# Design review of a nanobody against a bacterial 4-fold beta flower domain-containing protein

The nanobody covers a surface made mostly of loops on its target, a bacterial 4-fold beta flower domain-containing protein. Arginines and polar side chains make up much of this surface, joined by a short helix and hydrophobic residues near the C-terminus.

Target sequence: MEPIFDRNGRTLGWLRDEVILDTNNRNRAFIRDESVYTYQGQYLGRFNKGFFRDRHGNSVAFIQGASGGPITPIPEIPPIPPIPPISPIPPIPQIPPIPPISSLGWSTLSWEQFLVP

Starting nanobody: EVKLVESGGGLVQPGGSLRLSCAASGGISSIDIDGWYRQTPGKQRDLVADISSRGRTYYGDSVKGRFTISRDNTKNTVYLQMNSLKPEDTAVYYCARIVFTFRGGGFTPTKYWGQGTQVTVSS

The two are predicted to dock like this:
């Protein structure tokens, strides 16, 4: 599992097998073809080159090794991840919009706002 | 159903302080995110701050260091302490709650809004 960090280097959750888990090991979203969706199949944004990007191409969060976005902070040492449950098969997502041009800037959205369609 | 009622808005001089309150009633889930948003005429609602049920906070860049969001779980109330207020902070402030419910293999959000409270920062 890869820890997910906010712009301040704080741990937001984990990425496992294209599933986004919160710090309580609960499935919040999933990734398909570099697009991020709710478990109702609703589009949220993009995940590309280690950055989660909002609908305007600005970055909300990152994993270690991210490139092509804003300068990332030194992340905190993440907590020990819990043992995750077997992820359920995600639903068929909606057809995503045309991807926005990727930005080198940080989004004004919080992570929790990003996870709301 | 969740109902949100804001209070504490008003007129204040630049450099002053206000404390907004958002009393929530109705369903409580294992995951909620409470937030304060603001809107000026002709613009979209902007996130001011949010706070998770575990106390993790996020602040918009324009308010960081001046505003503090907090939650009193025993009163089911969310607060926004606004210090060092500037004229550009003048807006209608809305409380919002995002409730996640388990559906379809994951947690699905629903967002509830309050009616808003006017904050005016003026000489």
């Amino acid at each position: 599992m890869e820890p997910i960090f906010d712009r301040n280097g704080r741990t937001l959750g984990w990425l496992r097998d294209e599933v986004i888990l919160d710090t309580n090991n609960r499935n919040r979203a999933f990734i398909r073809d570099e697009s991020v969706y709710t478990y109702q199949g609703q589009y949220l944004g993009r995940f590309n080159k280690g950055f989660f990007r909002d609908r305007h191409g600005n970055s909300v969060a990152f994993i270690q090794g991210a490139s092509g976005g804003p300068i990332t902070p030194i992340p905190e040492i993440p907590p020990i991840p819990p043992i995750p449950p077997i992820s359920p098969i995600p639903p068929i997502p909606q057809i995503p919009p045309i991807p926005p041009i990727s930005s080198l800037g940080w989004s004004t959205l919080s992570w929790e706002q990003f996870l709301v369609p | 159903e969740v109902k949100l009622v804001e209070s504490g808005g008003g007129l204040v001089q630049p450099g002053g302080s206000l404390r907004l309150s958002c009393a929530a009633s109705g369903g409580i889930s294992s995951i909620d995110i409470d937030g304060w948003y603001r809107q000026t005429p002709g613009k979209q609602r902007d996130l001011v701050a949010d706070i998770s049920s575990r106390g993790r906070t996020y602040y918009g860049d324009s308010v960081k260091g001046r505003f503090t969001i907090s939650r009193d779980n025993t009163k089911n109330t969310v607060y926004l302490q606004m210090n060092s207020l500037k004229p550009e902070d003048t807006a209608v402030y809305y409380c919002a709650r995002i409730v996640f419910t388990f559906r379809g293999g994951g947690f699905t959000p629903t967002k509830y809004w309050g009616q808003g409270t006017q904050v005016t920062v003026s000489s």

Numbering is sequential along each chain and follows no antibody scheme. Target residues are always labelled as such; all others belong to the binder. At the start, CDR1 and CDR3 share target R26 and R28, CDR2 reaches target R10, N24 and S110, and the framework meets target Q113.

Every structure here, and every gain or loss in binding, is a computational estimate rather than a measurement. Each variant is built from and compared with the template, the best design so far.

Variant 1. The R103V variant is predicted to be a weaker binder than the starting template. R103, in CDR3, only grazes target Y39 and Q40, yet with valine there the nanobody cannot be placed reliably. Such light contacts do not explain the loss, and the template stays.

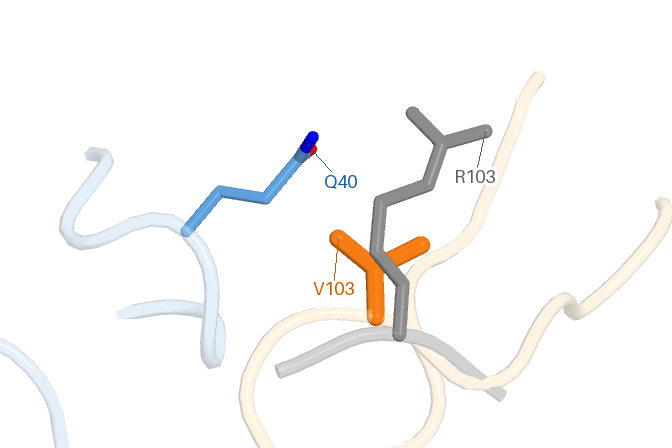
R103V beside target Q40, with the old side chain gray, the new one orange and target residues blue, as in all close-ups. Each close-up shows one of several predicted models, with close polar atoms joined by dashes; a bond that most other predictions lack is treated as absent in the text.

Variant 2. Relative to the template, R56N+F100E is predicted to strongly disfavor complex formation. R56 in CDR2 lies against target R10, despite their like charges, and hydrogen-bonds to the backbone of target T11. F100 in CDR3 rests on target R28. The variant's pose is uncertain. Glutamate may be a poor substitute for a ring against arginine, but either mutation could be responsible, and neither is kept.

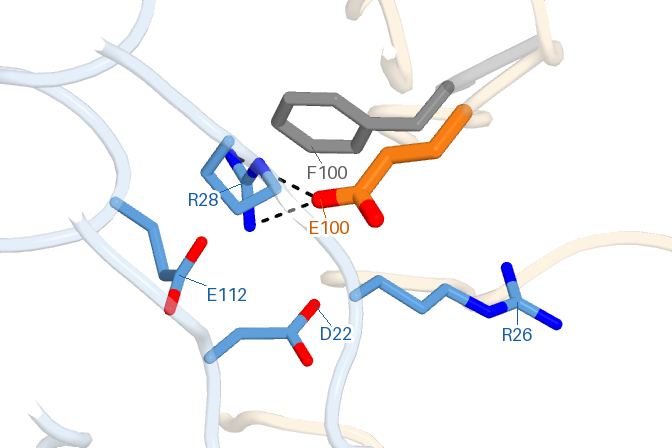
F100E among target D22, R26, R28 and E112.

Variant 3. The modeled complex suggests that S30D+D32N+F107Y tightens binding, and this becomes the template. In CDR1, D30 keeps the backbone hydrogen bond to target R26 but loses serine's additional bond, while position 32 has no steady contact before or after. In CDR3, Y107 preserves the packing against target R26 and the backbone pairing with target N27, and F100 gains contact with target L115. An acid near arginine may help, but no mutation can be credited individually.

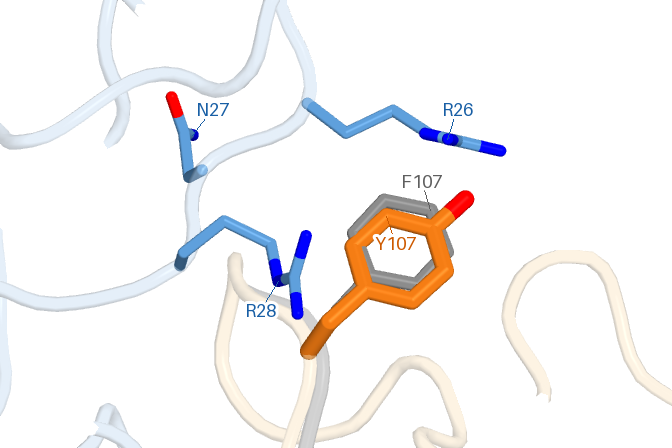
F107Y with target R26, N27 and R28.

Variant 4. The computed outcome of R56H+G104N+Y107V is a greatly destabilized complex. In the template, R56 forms a salt bridge with target D6 and leans on target R10, G104 brushes target Y39 and P91, and Y107 lies along target R26 and N27. No dependable pose emerges, possibly because histidine cannot replace the salt bridge or valine the ring. The template stands.

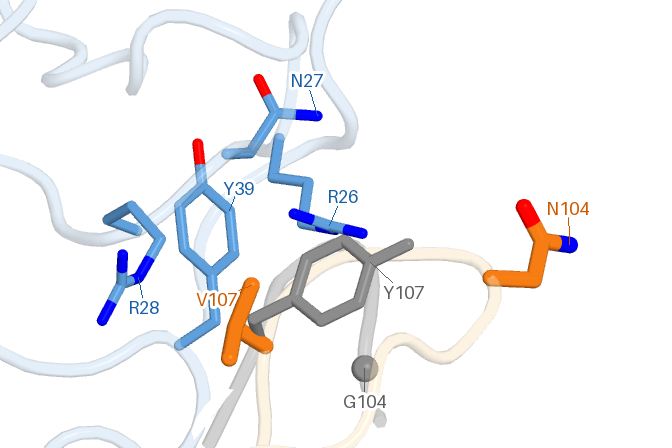
Y107V and G104N with target R26, N27, R28 and Y39.

Variant 5. G106S+K111G is expected to weaken the complex severely. Both CDR3 residues make only glancing contacts, G106 with target N27 and Y39, and K111 with target Q113. The variant's placement is unresolved. Removing one glycine and adding another could change the loop's preferred shape, though the contacts do not establish this. Both mutations are dropped.

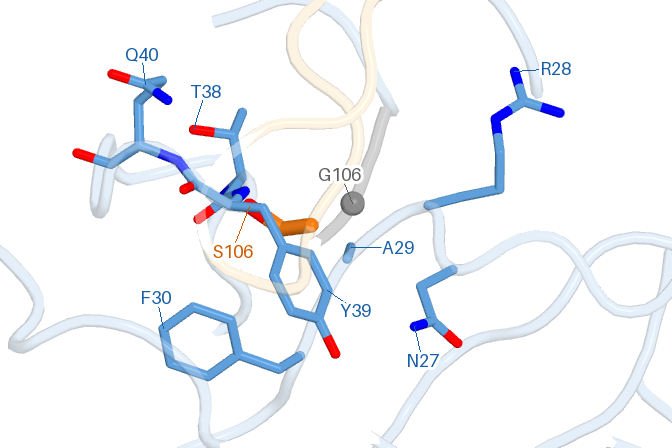
G106S, laid onto the template's pose, with target N27, R28, A29, F30, T38, Y39 and Q40.

Variant 6. Should I33Y+R54Y+G105M be adopted, the target is predicted to be held far more weakly. All three CDRs change: I33 sits against target E112, R54 hydrogen-bonds to target N24, and the G105 backbone bonds to target N27. The added bulk may not fit, but there is no trustworthy pose to show where. The template is retained.

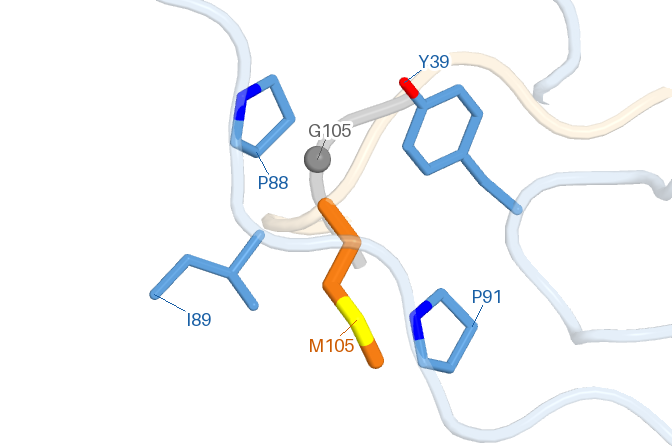
G105M near target Y39, P88, I89 and P91.

Variant 7. The G104I variant is modeled as a weaker binder than the template. Glycine at this CDR3 position skims target Y39 and P91, whereas isoleucine keeps only the faint contact with target Y39. In this template, with R103 next door, the branched side chain may restrict the loop without adding useful packing. The variant is set aside.

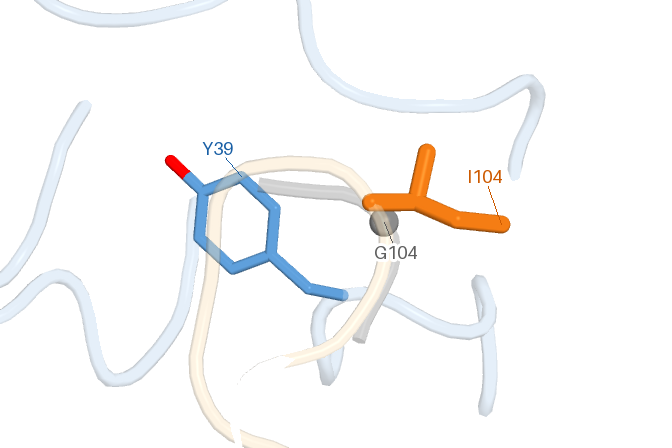
G104I beside target Y39.

Variant 8. Relative to the template, I98N+R103K+G106F is computed to disfavor complex formation heavily. Within CDR3, N98 still meets target V116, K103 loses arginine's contact with target Q40, and F106 presses against target N27, Y39 and P88. The pose shifts: F102 and Y107 gain contacts around target R26 and R28, but I31 leaves those arginines and T57 loses its backbone bond to target R10. The new packing apparently fails to repay what is displaced, and nothing carries forward.

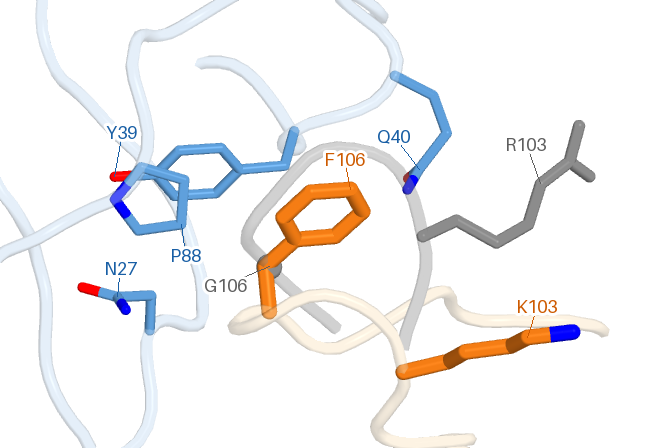
G106F and R103K with target N27, Y39, Q40 and P88.

Variant 9. The modeled complex suggests that G105F loosens binding greatly. The new ring rests on target Y39 and P109 gains contact with target T38, but the backbone hydrogen bond from position 105 to target N27 disappears. Glycine can adopt backbone angles unfavorable to other residues, and this CDR3 bond plausibly depends on them. G105 stays.

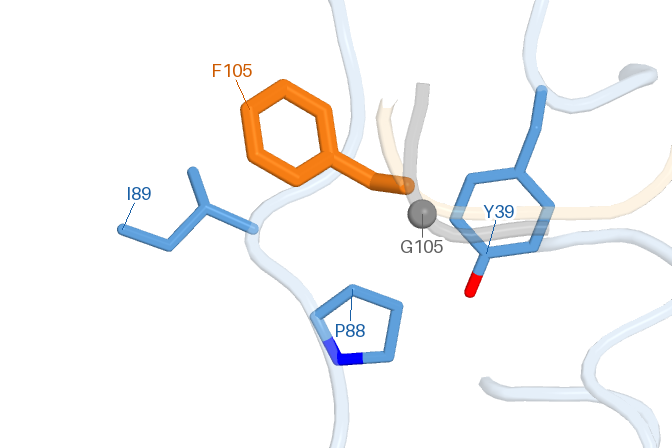
G105F with target Y39, P88 and I89.

Variant 10. The predicted outcome of Y58L+G106L+P109L is a much less stable complex. In the template, Y58 in CDR2 covers target L109 and S110, while in CDR3 G106 sits lightly by target N27 and Y39 and P109 contacts target V116. The variant has no well-defined binding mode. Lost aromatic surface and a reshaped CDR3 are both possible causes. The template is unchanged.

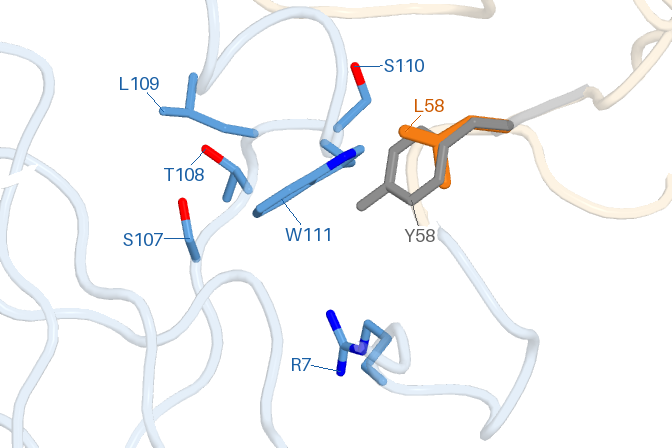
Y58L, laid onto the template's pose, with target R7, S107, T108, L109, S110 and W111.

Variant 11. R103V+G104I is expected to strengthen the complex, and the pair enters the template. Position 103 trades packing against target Q40 for target Y39, which I104 only brushes. T108 gains a hydrogen bond to target Q40 and P109 reaches target T38, while T57 loses its backbone bond to target R10. Each mutation was unfavorable alone, although R103V was tried on the starting design. Together, the adjacent branched residues may seat CDR3 in a way that brings valine onto the aromatic ring.

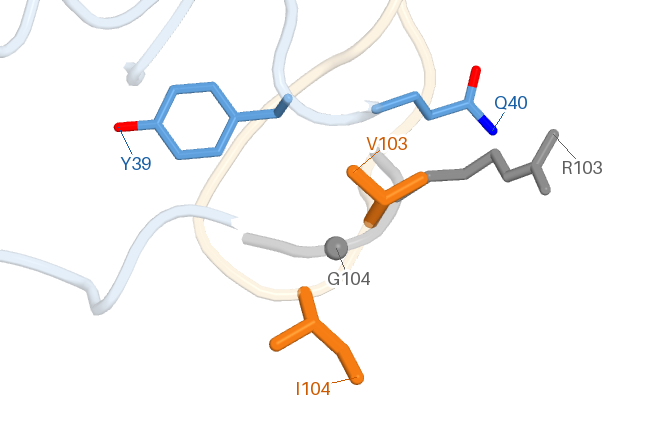
R103V and G104I with target Y39 and Q40.

Variant 12. With I31D+D50Q+R56Y adopted, the target is expected to be held much more weakly. I31 in CDR1 lies across target R26 and R28. In CDR2, D50 hydrogen-bonds to target S110 and R56 skirts target R10, T11 and L12. The variant cannot be positioned with confidence. Aspartate may not replace isoleucine's packing despite its complementary charge, but its effect is not isolated. None of the three is kept.

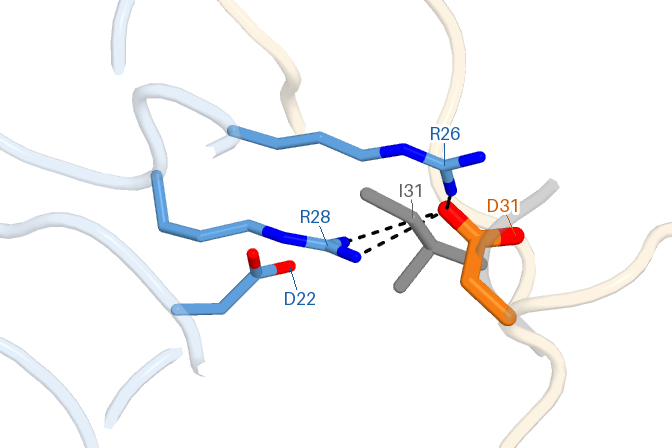
I31D with target D22, R26 and R28.

Variant 13. The R56K variant is predicted to be a far weaker binder than the template. Lysine keeps marginal contact with target T11 and L12 but no longer reaches target R10. In the framework, L47 loses contact with target S110 and D61 its salt bridge with target R7. Since charge is conserved, arginine's reach or flat guanidinium group may help position this side of the nanobody. R56 stays.

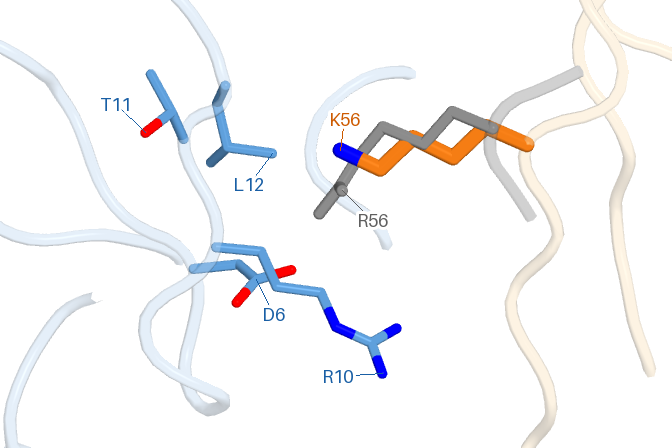
R56K with target D6, R10, T11 and L12.

Variant 14. Relative to the template, R56K+G106A is predicted to disfavor complex formation sharply. K56 now forms a salt bridge with target D6, A106 fits against target N27 and Y39, and Y37 gains a hydrogen bond to target Q113. However, L47 parts from target S110, V103 leaves target Y39, and T108 loses its bond to target Q40. R56K could account for the result by itself, and alanine does not rescue it. The template holds.

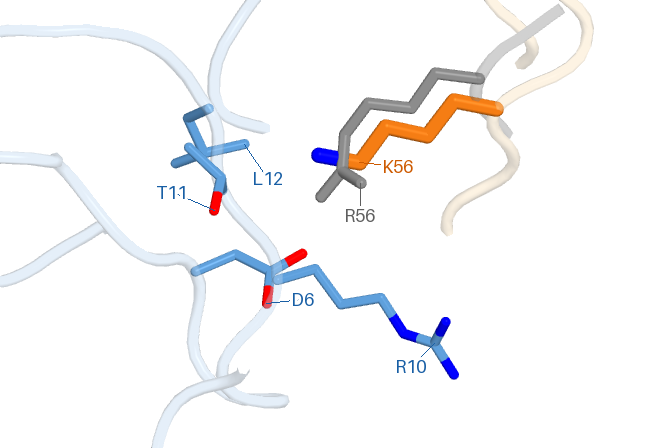
R56K in the double variant, with target D6, R10, T11 and L12.

Variant 15. The modeled complex suggests that I104F loosens binding. Where isoleucine grazes target Y39, phenylalanine settles against target Q40. V103 also moves from target Y39 to target Q40, and T108 loses its hydrogen bond there. The larger ring seems to undo part of the CDR3 arrangement gained in variant 11, so I104 remains.

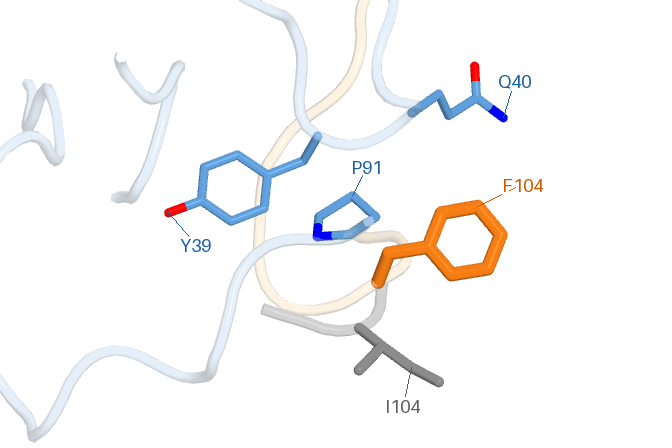
I104F with target Y39, Q40 and P91.

Variant 16. The computed outcome of D30Y+I104M is a large destabilization of the complex. In this template, D30 is only loosely in touch with target R26, as is I104 with target Y39. The variant yields no reliable pose, and these slight contacts do not explain so large a loss. Both mutations are discarded.

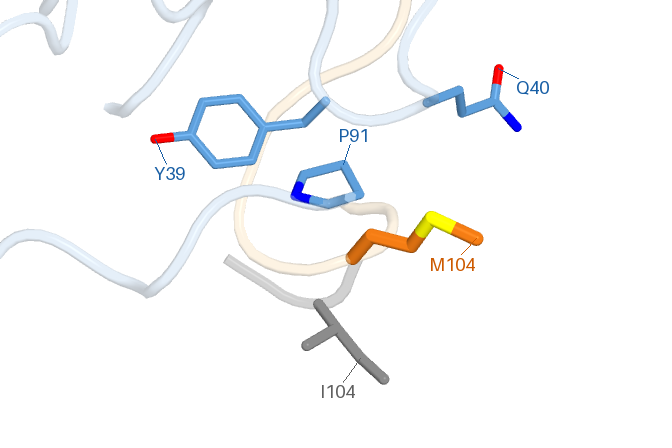
I104M with target Y39, Q40 and P91.

Variant 17. R54S is expected to strengthen the complex, and it joins the template. In CDR2, R54 both hydrogen-bonds to and lies against target N24, whereas serine merely skims target T23. The contacts therefore do not explain the gain. Removing a long, flexible cation near an arginine-rich surface may reduce repulsion or the cost of ordering the side chain.

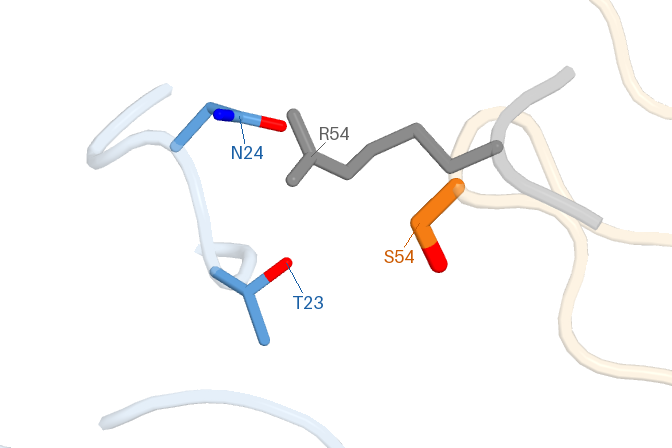
R54S with target T23 and N24.

Variant 18. Should D30E+S52R be adopted, the predicted hold on the target is far weaker. In CDR1, E30 exchanges the backbone hydrogen bond to target R26 for a salt bridge. In CDR2, R52 contacts target E112 as serine does, without forming a salt bridge, and Y37 gains packing against target Q113. The lost backbone bond or crowding by arginine could be the cause. Neither mutation is retained.

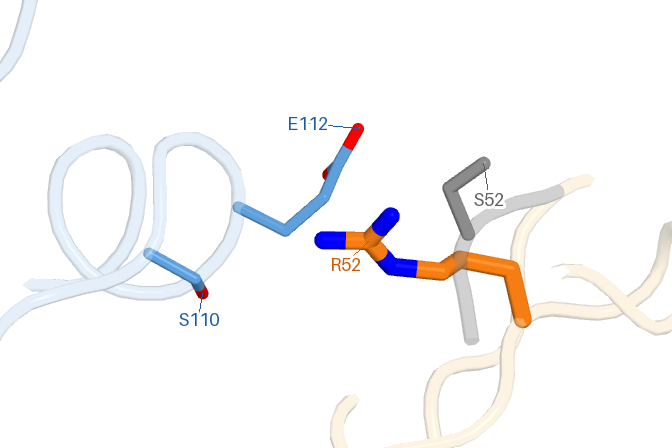
S52R with target S110 and E112.

Variant 19. The I31L+I98T variant is computed to be a much weaker binder than the template. L31 in CDR1 still meets target R26 and R28, T98 in CDR3 still meets target V116, and P109 adds contact with target P117. The contacts offer no clear cause, though isoleucine's shape or nonpolar surface may matter at either site. Both isoleucines stay.

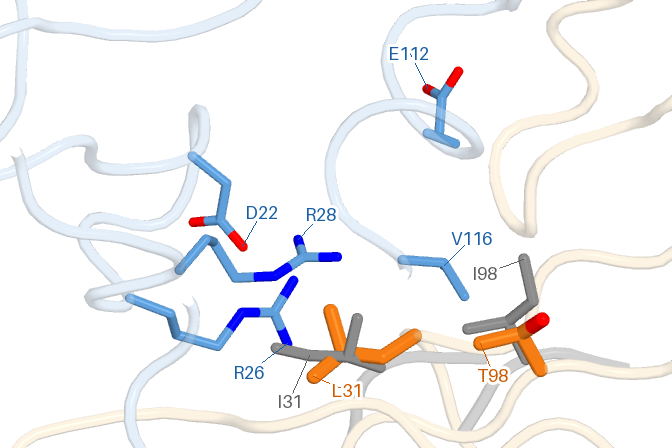
I31L and I98T with target D22, R26, R28, E112 and V116.

The best design overall is variant 17, which carries S30D+D32N+R54S+R103V+G104I+F107Y. It is predicted to bind far better than the starting nanobody, and its interface is modeled with confidence.

Final nanobody: EVKLVESGGGLVQPGGSLRLSCAASGGISDINIDGWYRQTPGKQRDLVADISSSGRTYYGDSVKGRFTISRDNTKNTVYLQMNSLKPEDTAVYYCARIVFTFVIGGYTPTKYWGQGTQVTVSS

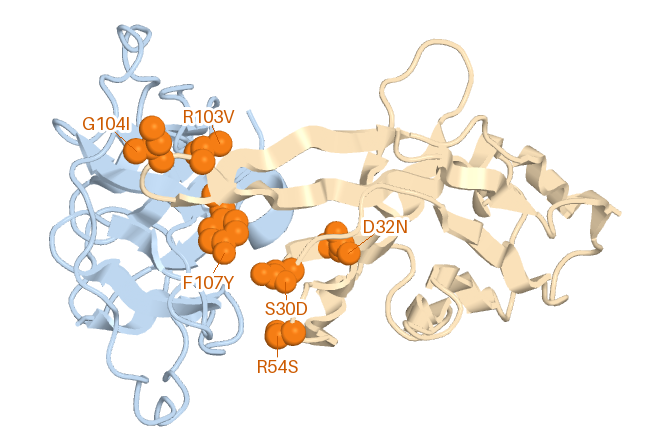
The whole final complex, with the target pale blue, the binder pale orange and side chains that differ from the start as orange spheres.

The predictions favor a binder that covers target R26 and R28 with nonpolar and aromatic side chains, here I31, F100 and Y107. Backbone hydrogen bonds support this patch, from D30 to target R26 and from G105 and Y107 to target N27. In CDR3, they favor branched V103 and I104 as a pair, with valine against target Y39 and T108 bonded to target Q40. Glycine is preferred at 105 and perhaps at 106, where replacements were tried only in combination.

Near the target's C-terminus, the favored design places Y58 on target L109 and S110, L47 on target S110 and Q113, I33 and S52 on target E112, and I98 and P109 on target V116, with D50 hydrogen-bonded to target S110. None of these positions was varied alone, so their exact needs are less certain. In CDR2, single mutations favor arginine over lysine at 56, beside target R10, and serine over arginine at 54.

The predictions argue against phenylalanine at 104 or 105, against assuming that a conservative swap is safe, and against accepting a new salt bridge or packing contact at the expense of established hydrogen bonds.